Biochemist: The target is a chaperone protein from Enterobacterales, or possibly one domain of it: MISREENINFNSVLCLYEALGLDPLHEPAVLINDDLEIYFDEAFEGLEMSCPLIVLPDNSERLQTILSINYASPVTLAVDAERSVLLALYRLPAQSSEEEMLAGLSLFVESVEQLLQEPALRPA

The starting design is a 64-residue minibinder: MTRAELIAEKIEFFLEAARRRPRALYYDAELRLWFVWDPETDEVSAHDFDGLLAHWRARRAARQ

Predicted starting complex, target first:
């Protein structure tokens, strides 16, 4: 039997958005240092965290290097629909607890910090 | 600057940032601390990860 507390913990980060009156599409929920912002989106498959990183490079060799970095990364490197921004993504199941969501957020933040140390993800 | 002074500086930074554009959380990678803004009191508190989880659970309980 699922307790009321377990049901209340479902999507607790989105409950935080609701409590603060934030629009998830236009209002970042988390600031990293003073320059990176994390957005949260709720989909029927679960919770998605996204962080825009850099303007999408147009150098083919650099993009191939980014794909190699993505292969080993615990988070996904992707492009937006307009192919203008490289961003990091991380997805959690819909039934994630508050602790699992916060642990996932911590992993995502640490992974983004590590990704930004890669030369391919820095300005030339 | 001491760790306590740096934490106080980051509290002021995030408080000012949250006043301009509401945000729930701020993570500072150097301090490895999470800063939580409470819109009802307009105050910022700093937590490690375990403290953040406890803070969030306490806040939800108080709202019930």

How does it sit?

Structural biologist: All the structures and binding effects here are computed, not measured at the bench. The binder's first strand pairs with the target's backbone at Ala29, Leu31 and Asn33. Alongside it, binder Trp34 and the second helix cover a helical target surface that includes Leu102, Leu105 and Val109. The first helix rests against target Leu31 and Asp34.

Biochemist: Let's compare each binder mutant with the working design, the best so far. What does p.Arg63Met do?

Structural biologist: Arg63, in the second helix, grazes target Ala19. Computed binding is about level, so arginine stays. Methionine leans on target Glu18, apparently to little effect.

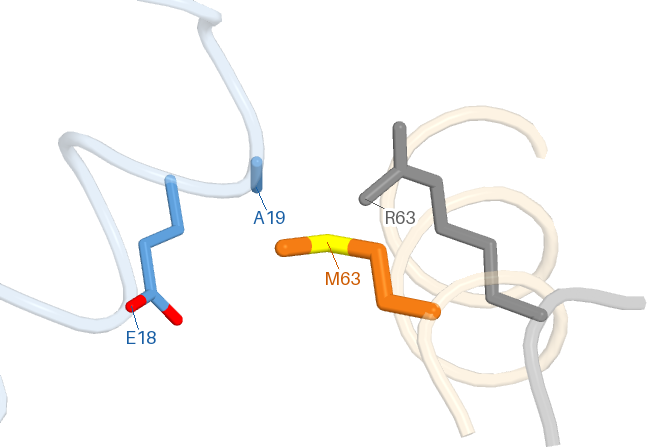
Binder p.Arg63Met near target Glu18 and Ala19, with the old side chain gray, the new one orange and target residues blue. Each close-up shows one of several predicted models, with close polar atoms joined by dashes; a bond that most other predictions lack is treated as absent in the text.

Biochemist: And p.Trp56Met, in the same helix?

Structural biologist: Trp56 lies against target Leu16 and Glu98. The mutation is predicted to be harmless, but gains nothing and is not kept. Methionine meets target Leu20 instead, suggesting that a smaller hydrophobic group can serve.

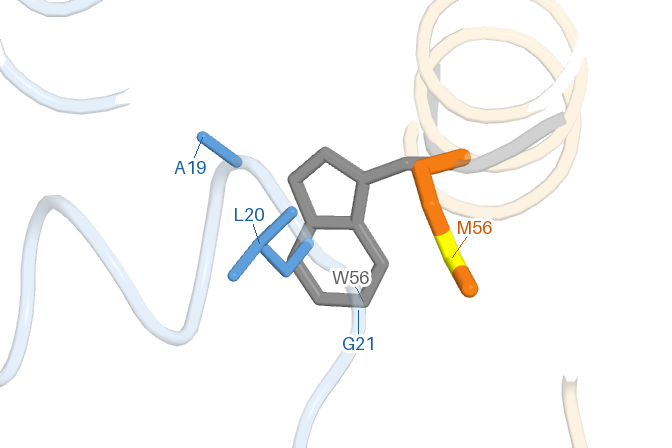
Binder p.Trp56Met near target Ala19, Leu20 and Gly21, with the old binder overlaid on the new pose.

Biochemist: What about p.Trp34Phe?

Structural biologist: From the second strand, Trp34 covers target Leu105, Ser106 and Val109. Predicted affinity decreases. The mutant cannot be placed reliably, but the smaller ring probably covers less of that patch.

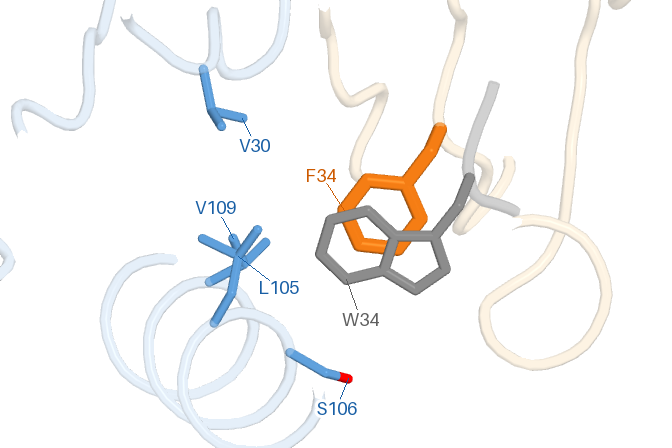
Binder p.Trp34Phe with target Val30, Leu105, Ser106 and Val109.

Biochemist: And p.Trp37Ile, along that strand?

Structural biologist: Trp37 only brushes target Leu20. The mutant scores about the same and is set aside. Isoleucine makes no lasting contact, so this position seems peripheral.

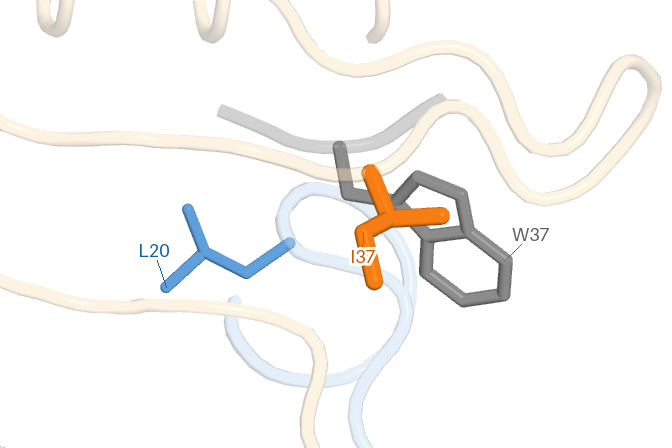
Binder p.Trp37Ile with target Leu20.

Biochemist: How does p.Arg60Ile fare?

Structural biologist: Arg60, in the second helix, forms a salt bridge with target Glu98. Computed binding goes down, and the pose is uncertain. Isolumicne aside, a short nonpolar side chain cannot replace arginine's polar contacts, which may explain the drop.

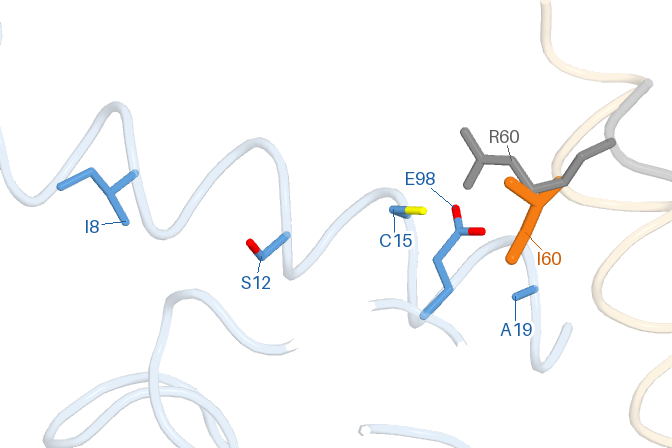
Binder p.Arg60Ile with target Cys15, Ala19 and Glu98.

Biochemist: What happens with p.Leu52Arg?

Structural biologist: Leu52, also in that helix, touches target Leu102. The mutant is predicted to bind far worse. There is no dependable pose, but a charge is probably costly against this hydrophobic surface.

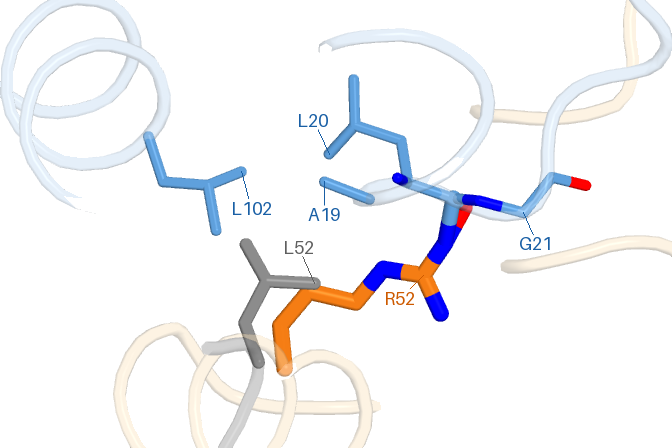
Binder p.Leu52Arg with target Leu20 and Leu102.

Biochemist: And p.Phe14Tyr, in the first helix?

Structural biologist: Phe14 has no consistent target contact. Predicted affinity increases, making this the working design. Tyrosine reaches target Asn33, whose polar amide may suit a hydroxylated ring. Binder Arg20 also gains a salt bridge to target Asp34, while binder Arg23 loses one to target Glu37.

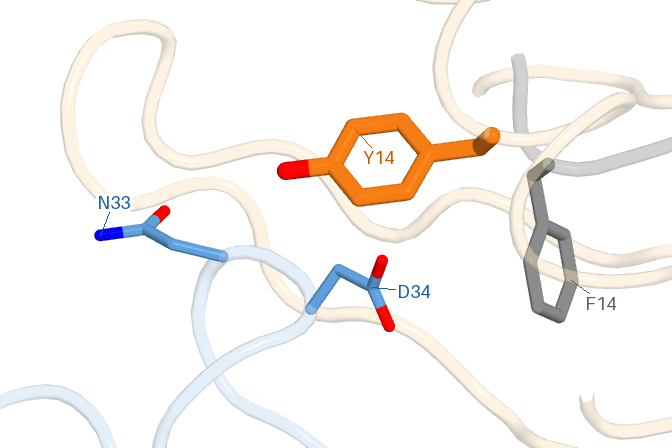
Binder p.Phe14Tyr with target Asn33 and Asp34.

Biochemist: What does p.Asp28Ser do?

Structural biologist: Asp28, in the first strand, skims target Asn33. The mutant scores below the working design. Serine's contact is equally faint, so the cost may be indirect: binder Arg20 loses its salt bridge, although binder Arg23 regains its own.

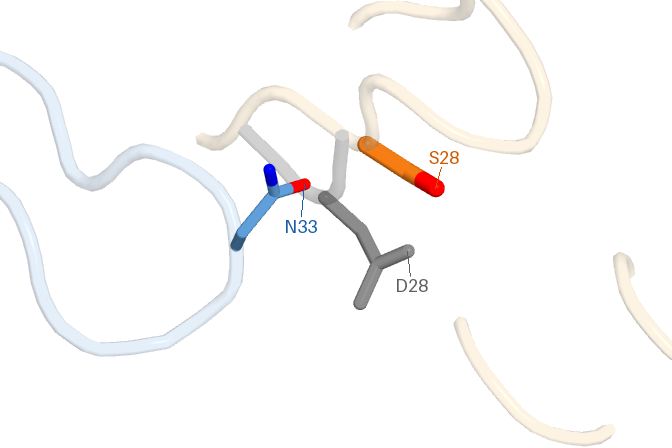
Binder p.Asp28Ser with target Asn33.

Biochemist: How about p.Leu25Trp?

Structural biologist: Leu25, in the paired strand, contacts target Leu22 and Val30. Predicted affinity hardly moves, so leucine stays. Tryptophan preserves the pairing, touches target Leu20 and Leu22, and hydrogen-bonds to that Leu20's backbone, perhaps offsetting lost contact with target Val30.

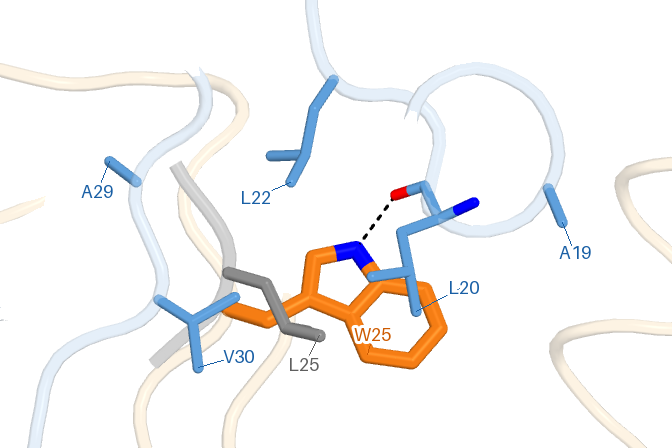
Binder p.Leu25Trp with target Leu20, Leu22 and Val30.

Biochemist: And p.Tyr27Leu?

Structural biologist: Tyr27 makes backbone hydrogen bonds with target Leu31 and Asn33 and lies against target Ile32 and Val109. Computed binding goes down sharply, with no trustworthy pose. Leucine probably lacks the ring's reach between the target's strand and helix.

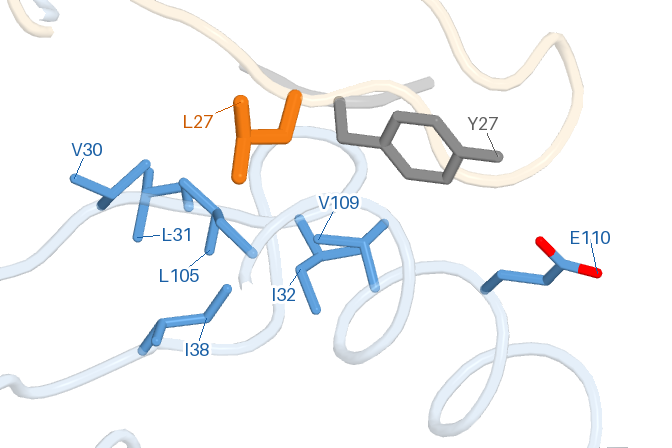
Binder p.Tyr27Leu with target Leu31, Ile32 and Val109.

Biochemist: What if p.Tyr14Phe accompanies p.Tyr27Leu?

Structural biologist: Tyr14 touches target Asn33, and Tyr27 holds the contacts just described. The pair scores far below the working design, and its placement is unresolved. Losing Tyr27 was enough alone, so the reversion's share is unclear.

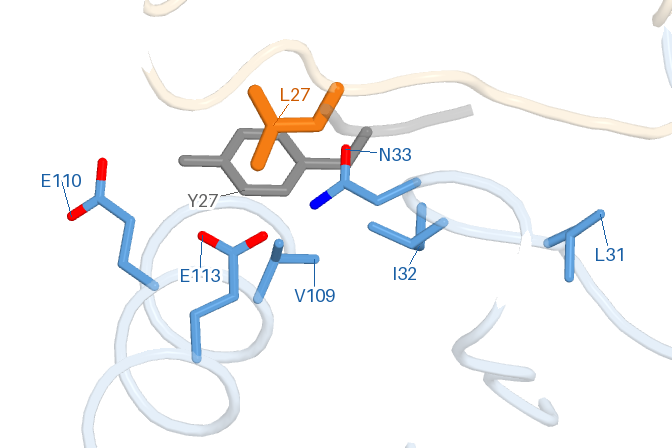
Binder p.Tyr27Leu with target Ile32, Asn33, Val109 and Glu113.

Biochemist: What about p.Ala29Lys, in the following loop?

Structural biologist: Binder Ala29 touches target Glu113, and its backbone hydrogen-bonds to target Asn33. Lysine is predicted to be very harmful. No reliable pose emerges, but it may be too long for this spot, despite the nearby negative charge.

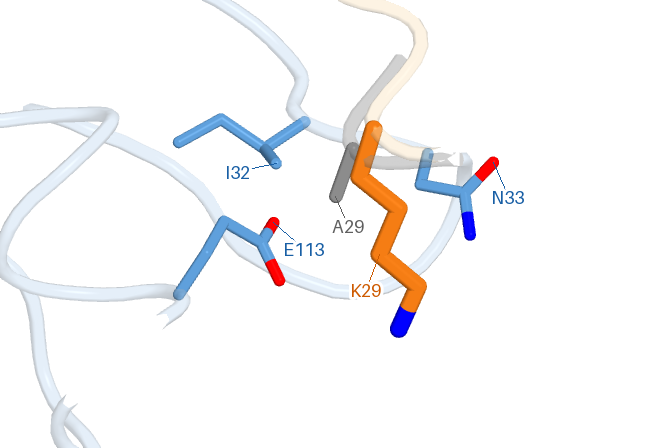
Binder p.Ala29Lys with target Ile32, Asn33 and Glu113.

Biochemist: And p.Ala29Thr?

Structural biologist: Starting from those same alanine contacts, predicted affinity increases greatly, and this becomes the working design. Threonine keeps both and adds packing and another hydrogen bond with target Asn33, while binder Tyr27 gains a hydrogen bond to target Glu113. A compact polar side chain seems to fit.

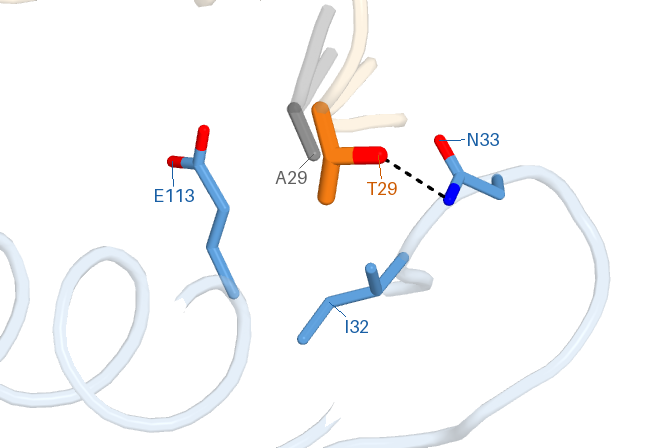
Binder p.Ala29Thr with target Ile32, Asn33 and Glu113.

Biochemist: How do p.Arg23Asn and p.Leu25Ile do together?

Structural biologist: Loop residue Arg23 now touches target His26, and binder Leu25 meets target Leu20 and Val30. The mutant is predicted to bind better, so both are carried forward. Asn23 hydrogen-bonds to the target backbone at Asp23 and His26 and pairs with target Ala29, while binder Ile25 adds contact with target Leu22. Either the hydrogen bonds or the packing could be responsible.

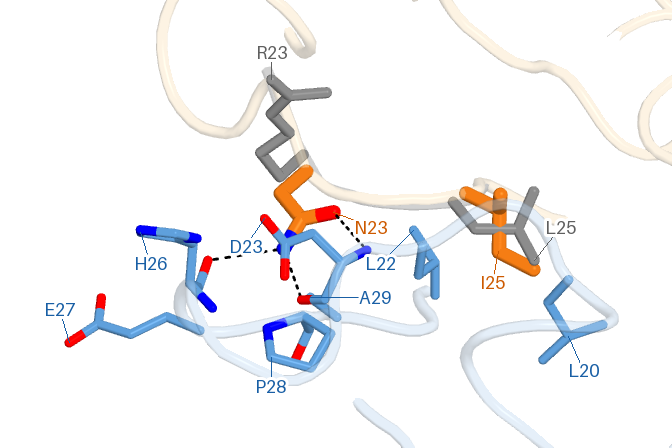
Binder p.Arg23Asn and p.Leu25Ile with target Leu20, Leu22, Asp23, His26 and Ala29.

Biochemist: And p.Arg21Leu, in that loop?

Structural biologist: Arg21 now forms a salt bridge with target Glu37. Computed binding is essentially unchanged, and arginine stays. Leucine settles against target Ala29, possibly an even trade of charge pairing for packing.

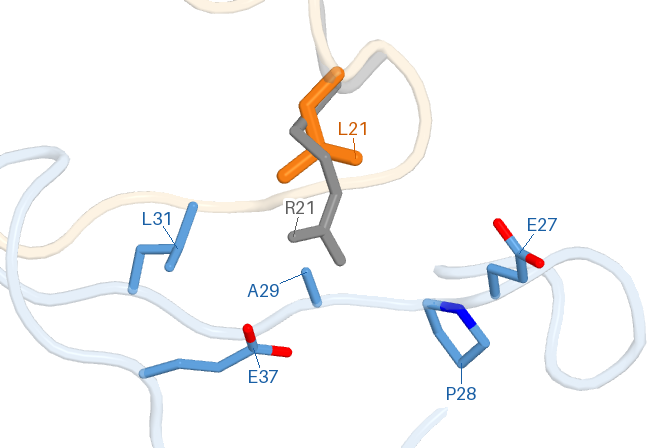
Binder p.Arg21Leu with target Ala29 and Glu37.

Biochemist: What about p.Arg20Pro with p.Ala24Leu?

Structural biologist: Arg20, in the first helix, pairs with target Asp34, and binder Ala24, in the first strand, touches target Ala29. Predicted affinity decreases steeply. Leucine keeps alanine's contact, but the salt bridge disappears and binder Ala17 leaves target Asp34. Proline may also distort the helix, or leucine crowd the strand.

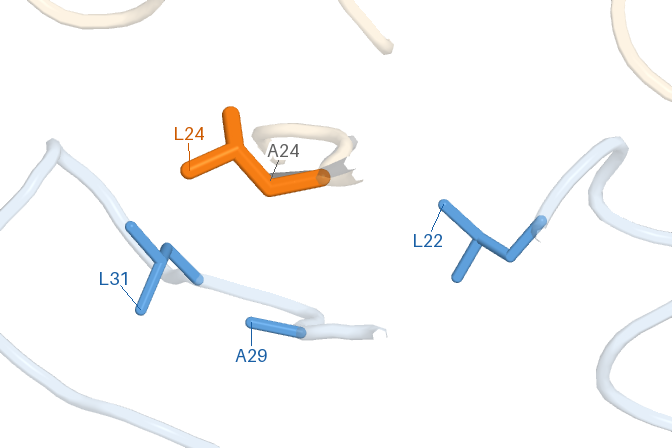
Binder p.Ala24Leu with target Leu22, Ala29 and Leu31.

Biochemist: And p.Arg20Glu with p.Ala24Gln?

Structural biologist: The same contacts are at stake, and the mutant is predicted to bind worse. Glutamine still touches target Ala29, but both of those contacts with target Asp34 vanish again. Glutamate may repel that aspartate, though neither mutant separates the two positions.

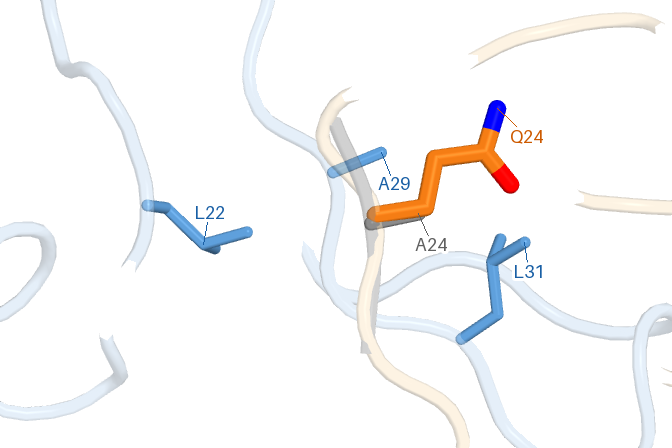
Binder p.Ala24Gln with target Leu22, Ala29 and Leu31.

Biochemist: What does p.Trp56Leu do?

Structural biologist: Trp56 now rests on target Leu20 and Gly21, hydrogen-bonding to the former's backbone. Computed binding goes up, and the mutation is kept. Leucine retains the packing without the hydrogen bond, and binder Tyr27 gains packing against target Glu113. Leucine may simply fit more easily; methionine was neutral, but in an earlier design.

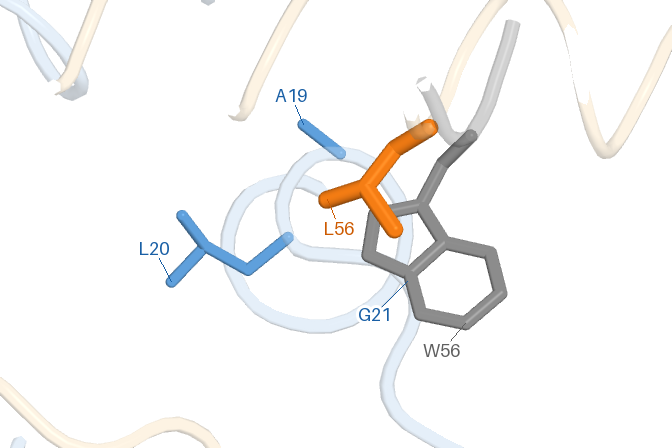
Binder p.Trp56Leu with target Ala19, Leu20 and Gly21.

Biochemist: Which design ranks highest overall?

Structural biologist: The one carrying p.Phe14Tyr, p.Arg23Asn, p.Leu25Ile, p.Ala29Thr and p.Trp56Leu. It has a confidently modelled interface and is predicted to bind far better than the start: MTRAELIAEKIEFYLEAARRRPNAIYYDTELRLWFVWDPETDEVSAHDFDGLLAHLRARRAARQ

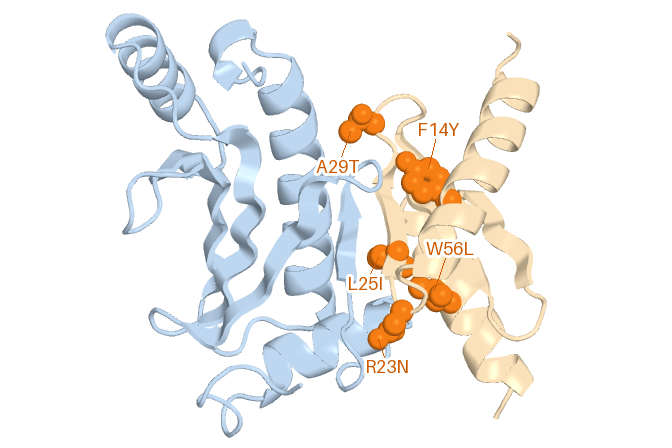
The final complex, with the target pale blue, the binder pale orange and side chains that differ from the start as orange spheres.

Biochemist: So what does this target want from a binder?

Structural biologist: The predictions favor a strand paired with target Ala29 through Asn33, supported by hydrophobic packing. On the binder, that means large aromatics at Tyr27 and Trp34, leucine at 52 and 56, and a hydrophobic residue at 25. Around this core they favor polar groups: binder Thr29 and Tyr14 beside target Asn33, binder Arg60, and binder Asn23, assessed only together with Ile25.

They disfavor shrinking binder Tyr27 or Trp34, putting long charged side chains at 29 or 52, swapping Asp28 for serine, or replacing Arg20 while enlarging Ala24. Binder positions 21, 37 and 63 look more forgiving, on the evidence of one substitution each.